Client: Which surface does this nanobody cover?

Consultant: A patch of helices and adjoining loops, mixing acidic and hydrophobic side chains, on a response regulator receiver domain-containing protein. All structures here are predicted, and each outcome comes from comparing computed interface scores, not from measurement.

Client: I number each chain sequentially, without antibody numbering.

The target is: MKVAIVDDDPSVRKALARVLATEEVETSTFASGAEFLDSLTEQIPDCLMLDLQMPGMNGLDVQLALREAGFSTPVIIITANEDSSFVKRTLEAGAIACFAKPIDIRLLLETIQRTVAGNRTQRT

The starting nanobody is: QLQLVESGGGLVQAGGSLRLSCTASGSGFLMGWFRQGPGKEREFVAYILVRAGSTYYADSVKGRFTISRDNAKNTLYLQMNSLKSEDTAVYYCAALYRAGRVEKVWGKGTRVTVSS

In silico complex, binder last:
């Protein structure tokens, strides 16, 4: 199971990658949306953790690019401001969850595990 | 395969302007410009999200270069203003597109020389 982490803050990328490693989740980290989109030539993650507020290409731009490219990769939004109109737009674009910073790690892990279990060809 | 053809390169004096074009045989979801200066690695210049229209630039060109696209013509542009000798490079158009898998394609490049 692979999770992509897209956040322009290197401390956030390192912290999230470390937390996910304790749960045996493989991660790839990206400092920008453009870097992440370029990586799609090599790998498709099972889940995307996506910072909403980044300089240049913001999280909504990344979501729209994924939709234009025909990907259904689950997107979890991370934001400093969960009350913004951007959050509503990301949910309308298909994000499955939105977490405010500072992130509740326990809830985040539960969300990722539920999402990955749903994405594997699990029978209910 | 998507094909990209650049044009508009040339010799220009420092402080001058030049507009590069990239004609595409179809559309990607992300398109951009890269450059490779003499003895240097290829480096990012600018990207545009084709549908959303959002743009991003390398710090070295912000405020001087503008990327744009004419969707009807499948043509990508790079307007380069206030050119410096450091901007001397071969400029490449690039695109990400999906044909089954995501692929990155490159044009042949167009040379820009900025004289002092």
């Amino acid at each position: 199971m692979k999770v992509a982490i897209v956040d322009d803050d290197p401390s956030v990328r390192k912290a999230l990658a470390r937390v996910l490693a304790t749960e045996e989740v493989e991660t790839s980290t990206f400092a920008s949306g453009a870097e992440f989109l370029d990586s799609l030539t090599e790998q498709i993650p099972d889940c995307l953790m996506l910072d909403l507020q980044m300089p240049g290409m913001n999280g909504l731009d990344v979501q729209l690019a994924l939709r234009e490219a025909g990907f259904s990769t689950p997107v979890i939004i991370i934001t400093a401001n969960e009350d913004s109109s951007f959050v509503k737009r990301t949910l309308e674009a298909g994000a499955i969850a939105c977490f405010a910073k500072p992130i509740d790690i326990r809830l985040l892990l539960e969300t990722i595990q539920r999402t990955v279990a749903g994405n594997r060809t699990q029978r209910t | 395969q998507l094909q990209l053809v650049e044009s508009g390169g040339g010799l220009v004096q420092a402080g001058g302007s030049l507009r590069l074009s990239c004609t595409a045989s179809g559309s990607g979801f992300l398109m951009g410009w890269f450059r490779q200066g003499p003895g240097k690695e290829r480096e990012f210049v600018a990207y545009i999200l084709v549908r959303a229209g959002s743009t991003y630039y390398a710090d070295s060109v912000k405020g001087r270069f503008t990327i744009s696209r004419d969707n009807a013509k499948n043509t990508l542009y790079l307007q380069m203003n206030s050119l410096k000798s450091e901007d001397t490079a071969v400029y490449y158009c690039a695109a990400l597109y999906r044909a089954g898998r995501v692929e990155k394609v490159w044009g042949k490049g167009t040379r820009v020389t900025v004289s002092s």

What does Phe29→Tyr + Leu49→Asp do in the binder?

Consultant: Phe29 touches target Ala65, Glu68 and Ala69; Leu49 touches target Asp61 and Ala65. The mutant is predicted to bind far worse. No reliable pose emerges, but Asp49 may repel target Asp61.

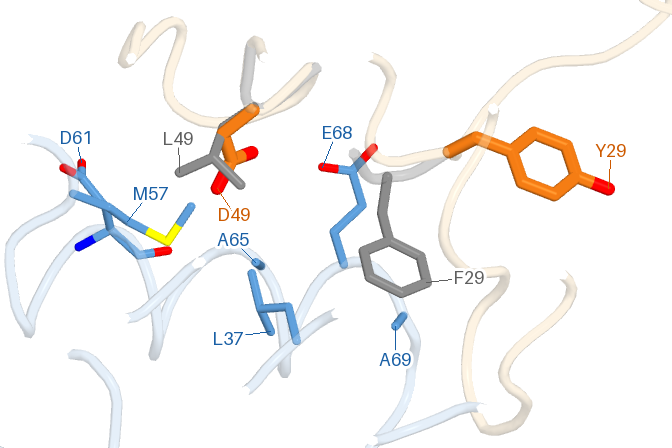
Leu49→Asp + Phe29→Tyr overlaid on the earlier pose, with old side chains gray, new ones orange, and target residues, including Asp61 and Ala69, blue. These views use one predicted model apiece and draw its polar contacts as dashes; some don't hold up in repeat predictions, and the text doesn't count them.

Client: And Phe29→Gly + Tyr47→Phe?

Consultant: Phe29 sits as before, and Tyr47 rests on target Ala34. This pair underperforms badly in silico. Its placement is uncertain; losing the ring at 29 or the hydroxyl at 47 could be responsible.

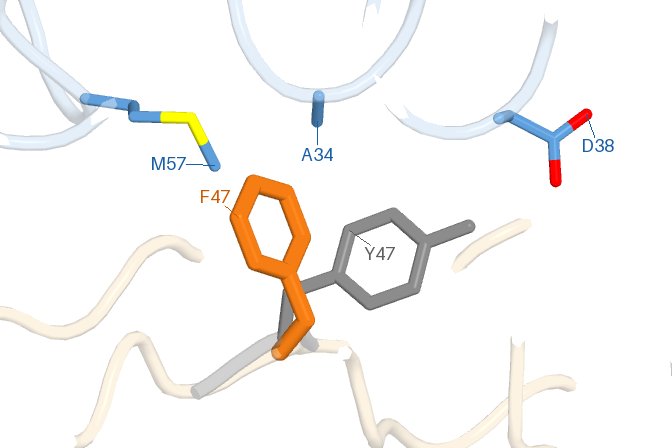
Tyr47→Phe on the earlier pose, near target Ala34 and Asp38.

Client: What about Ala52→Arg + Ser54→Asn?

Consultant: The old residues only graze target Leu64 and Asp61, respectively. The mutant is superior by the score and becomes the incumbent, the design that subsequent changes build on. Arg52 lies against target Leu64 and forms salt bridges with Asp61 and Glu68, while Asn54 hydrogen-bonds to that aspartate. Complementing this acidic patch probably helps.

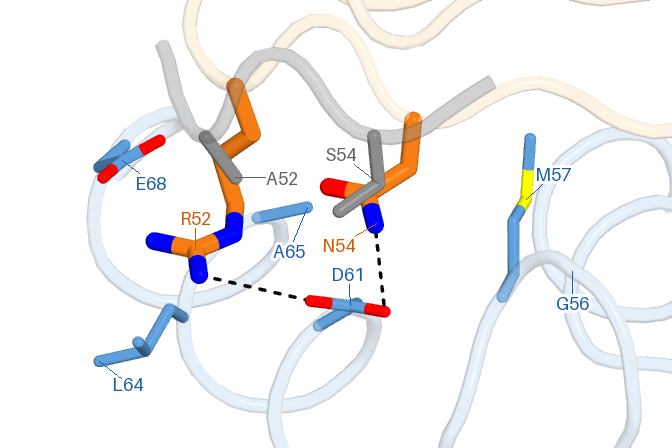
Ala52→Arg + Ser54→Asn beside target Asp61, Leu64 and Glu68.

Client: How does Arg51→Thr + Tyr56→Gln fare?

Consultant: Arg51 forms a salt bridge with target Glu68; Tyr56 covers target Ser32, Ala34 and Met57. The pair is expected to enhance affinity and is kept. Thr51 still touches target Glu68, and Gln56 target Ser32 and Ala34, but both bridges to Glu68 vanish. The contacts don't explain the gain.

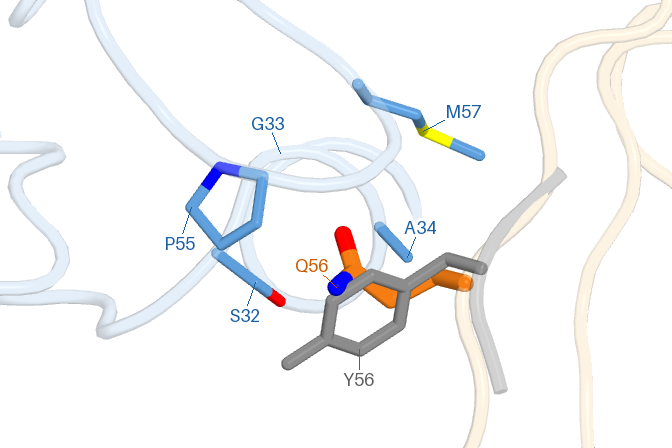
Tyr56→Gln near target Ser32, Ala34 and Met57.

Client: Phe29→Ile + Asn54→Val?

Consultant: Phe29 touches target Ala69; Asn54 hydrogen-bonds to target Asp61 and the Gly56 backbone. By the score, this mutant is inferior. Ile29 keeps its contact, while Val54 meets target Met57 and Asp61 without hydrogen bonds, a plausible cost.

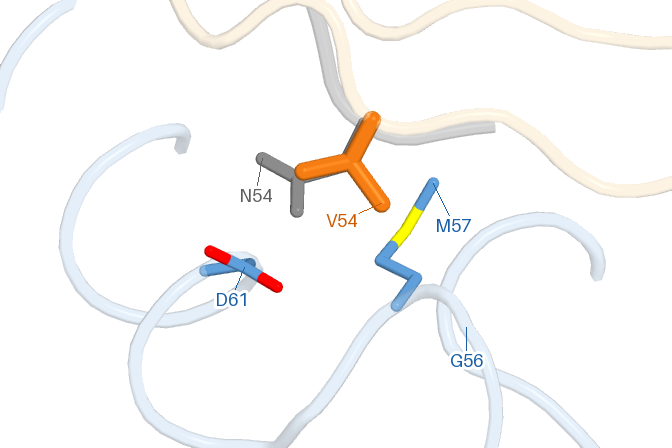
Asn54→Val with target Gly56, Met57 and Asp61.

Client: What of Lys104→His alone?

Consultant: Lys104 makes a salt bridge with target Asp38. The change is predicted to destabilize the complex. Histidine hydrogen-bonds to that aspartate and touches target Thr41 but, being mostly neutral, probably cannot replace the charge attraction.

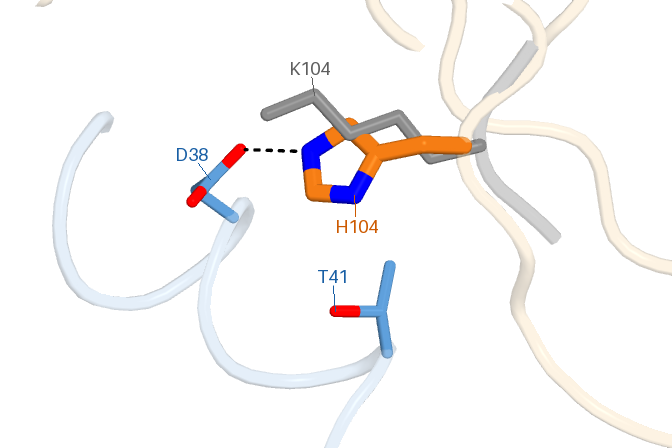
Lys104→His beside target Asp38 and Thr41.

Client: And Lys104→Tyr, replacing the same bridging lysine?

Consultant: That is expected to reduce affinity sharply. Tyrosine also hydrogen-bonds to target Asp38 and touches Thr41, but binder Tyr47 and Leu96 lose packing against the aspartate. Bulk may compound the loss of charge.

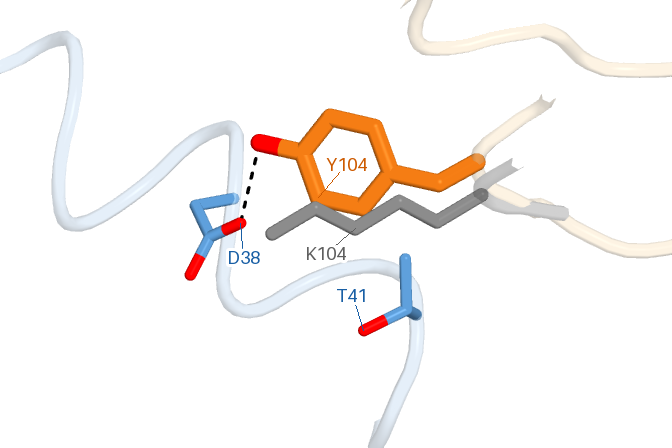
Lys104→Tyr beside target Asp38 and Thr41.

Client: Leu49→Met + Lys104→Thr?

Consultant: Leu49 nestles among target Met57, Asp61 and Ala65; Lys104 pairs with target Asp38. The mutant is far inferior by the score. It has no trustworthy pose; losing lysine's charge is a likely factor, though methionine may contribute.

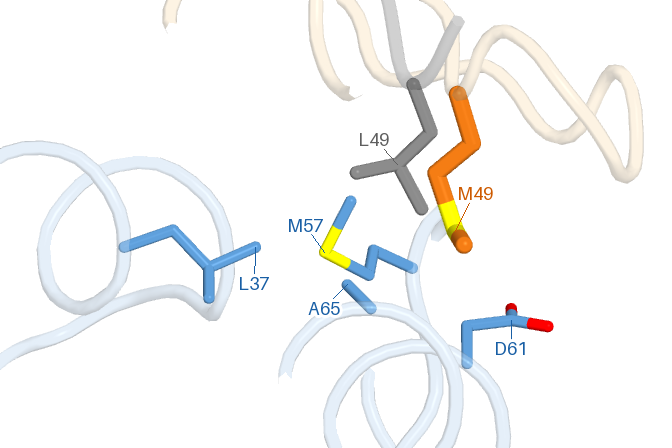
Leu49→Met near target Met57, Asp61 and Ala65.

Client: What happens with Leu49→Gln + Arg98→Trp?

Consultant: Leu49 occupies that same niche; Arg98 hydrogen-bonds to the target backbone at Ala69 and Gly70 and touches Phe71. Predicted binding is much worse. Gln49 bonds to target Asp61's backbone but loses Ala65, and Trp98 leans on target Ala69 and Phe71 without hydrogen bonds. Either loss could matter.

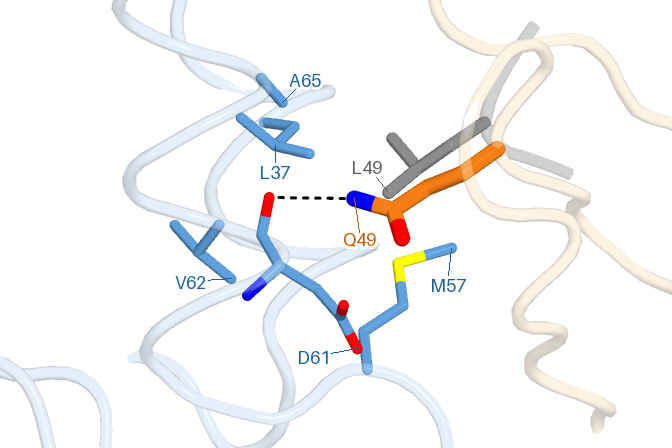
Leu49→Gln among target Met57, Asp61 and Ala65.

Client: Leu30→Met + Arg98→Asn?

Consultant: Leu30 touches target Leu37, and Arg98 holds the backbone just described. This mutant outperforms the incumbent in silico and replaces it. Met30 spans target Ala34, Leu37 and Asp38, Asn98 keeps the bond to target Ala69, and binder Thr51 gains one to target Glu68. Flexible methionine's broader packing may help, but neither change is isolated.

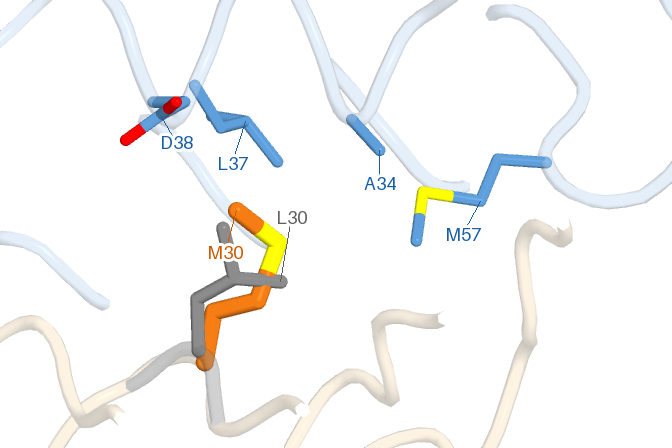
Leu30→Met against target Ala34, Leu37 and Asp38.

Client: How about Phe29→Tyr + Tyr47→Lys?

Consultant: Phe29 contacts target Ala69; Tyr47 lies on target Ala34 and Asp38, hydrogen-bonding to the latter. The pair is predicted to destabilize the complex severely. Tyr29 adds contacts with target Leu37 and Phe71, and Lys47 forms a salt bridge with target Asp38. These may not repay the lost aromatic packing at 47.

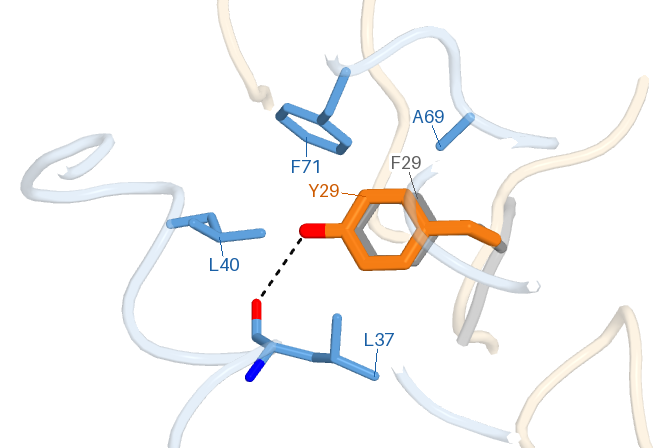
Phe29→Tyr near target Leu37, Ala69 and Phe71.

Client: Tyr47→Ile + Thr51→Arg?

Consultant: The old residues hydrogen-bond to target Asp38 and Glu68, respectively. In silico, the mutant greatly underperforms. Ile47 touches only target Ala34, and Arg51 meets target Glu68 without a salt bridge. Losing both hydrogen bonds is a plausible cause.

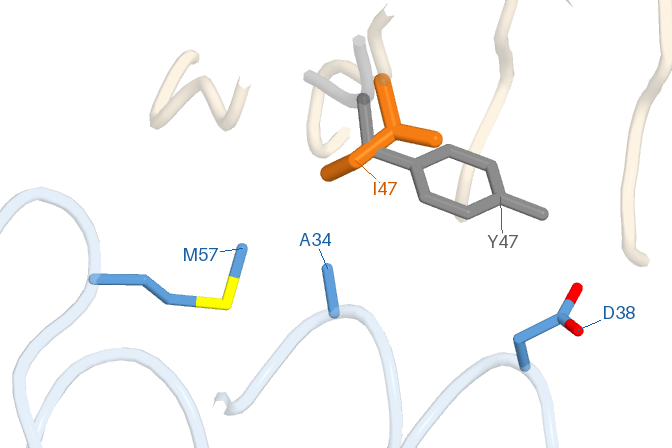
Tyr47→Ile beside target Ala34 and Asp38.

Client: And Phe29→Arg + Thr55→Arg?

Consultant: Phe29 rests on target Ala69, while Thr55 only brushes target Gly56 and Met57. A large reduction in affinity is expected. Without a dependable pose the reason is unclear, though charge may suit Phe29's largely hydrophobic surroundings poorly.

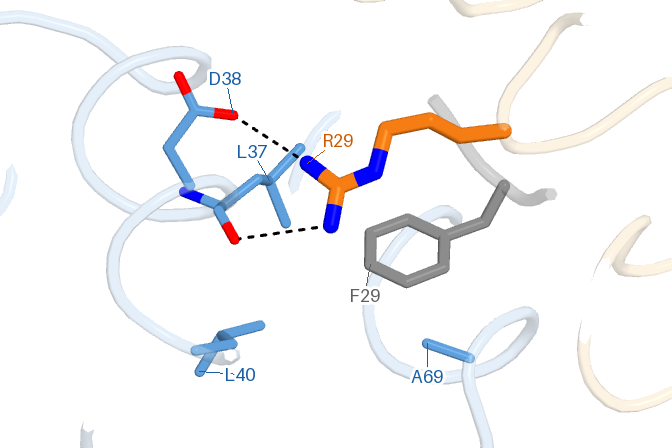
Phe29→Arg near target Leu37, Leu40 and Ala69.

Client: Arg52→Val + Gln56→Tyr?

Consultant: Arg52 pairs with target Asp61 and touches Leu64; Gln56 contacts target Ser32 and Ala34. The mutant is predicted to bind far worse. Val52 retains only target Leu64, and Tyr56 shifts to target Gly56, Met57 and Asp61. The missing salt bridge probably contributes.

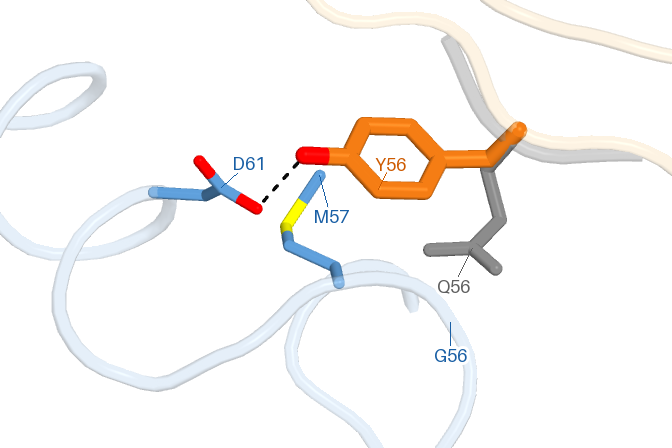
Gln56→Tyr near target Gly56, Met57 and Asp61, with the old binder overlaid on the new pose.

Client: What does Asn98→Trp + Lys104→Asn do?

Consultant: Asn98 bonds to target Ala69's backbone, and Lys104 bridges to target Asp38. The score rates this mutant far inferior. No convincing pose is found; plausibly both polar links are lost.

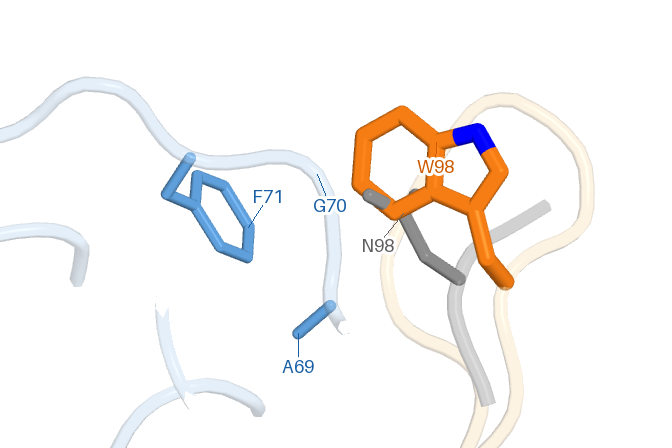
Asn98→Trp on the earlier pose, beside target Ala69, Gly70 and Phe71.

Client: And Asn54→Ser?

Consultant: Asn54 touches target Met57 and hydrogen-bonds to target Asp61 and the Gly56 backbone. Restoring serine is predicted to stabilize the complex and is kept. Ser54 preserves these contacts except the Gly56 bond, so they offer no clear explanation. The result hints that Arg52 drove the earlier gain it shared with Asn54.

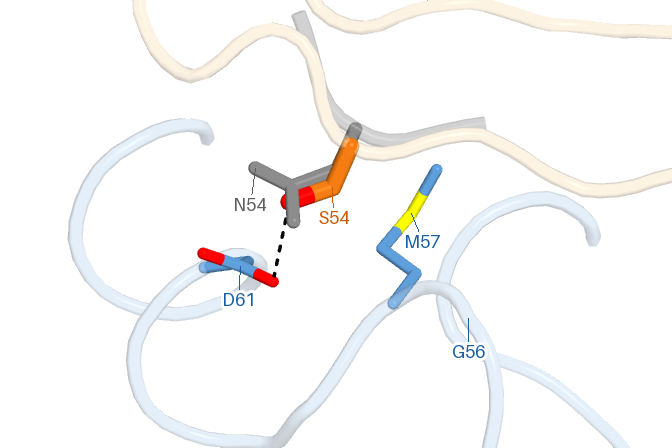
Asn54→Ser with target Gly56, Met57 and Asp61.

Client: Which design is best overall?

Consultant: This incumbent, predicted to bind far better than the start, with a confidently modelled interface. It carries Leu30→Met + Arg51→Thr + Ala52→Arg + Tyr56→Gln + Arg98→Asn.

Its sequence is: QLQLVESGGGLVQAGGSLRLSCTASGSGFMMGWFRQGPGKEREFVAYILVTRGSTQYADSVKGRFTISRDNAKNTLYLQMNSLKSEDTAVYYCAALYNAGRVEKVWGKGTRVTVSS

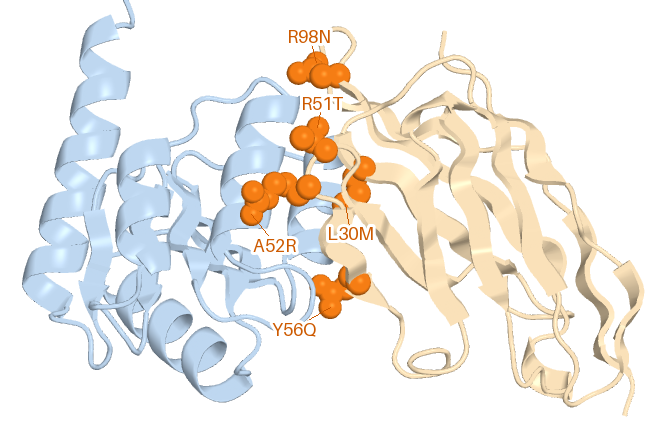
The final complex, with the target pale blue, the binder pale orange, and side chains that differ from the start as orange spheres.

Client: So what does this target want from a binder?

Consultant: The predictions favor partners for its acidic residues: Lys104's charge and Tyr47's ring and hydroxyl at target Asp38, positive Arg52 and small, polar Ser54 at target Asp61, and Thr51's hydroxyl at target Glu68. They also favor hydrophobic packing: Phe29 on target Ala69, Met30 on target Leu37, Leu49 on target Met57 and Ala65, and the never-varied Val102 on target Leu40 and Phe71. Amides at binder positions 56 and 98 complete the interface.

They disfavor removing the positive charge at 104, the clearest lesson from single changes. Paired changes argue more tentatively against replacing Phe29, Tyr47, Leu49 or Arg52, and against valine at 54 or tryptophan at 98.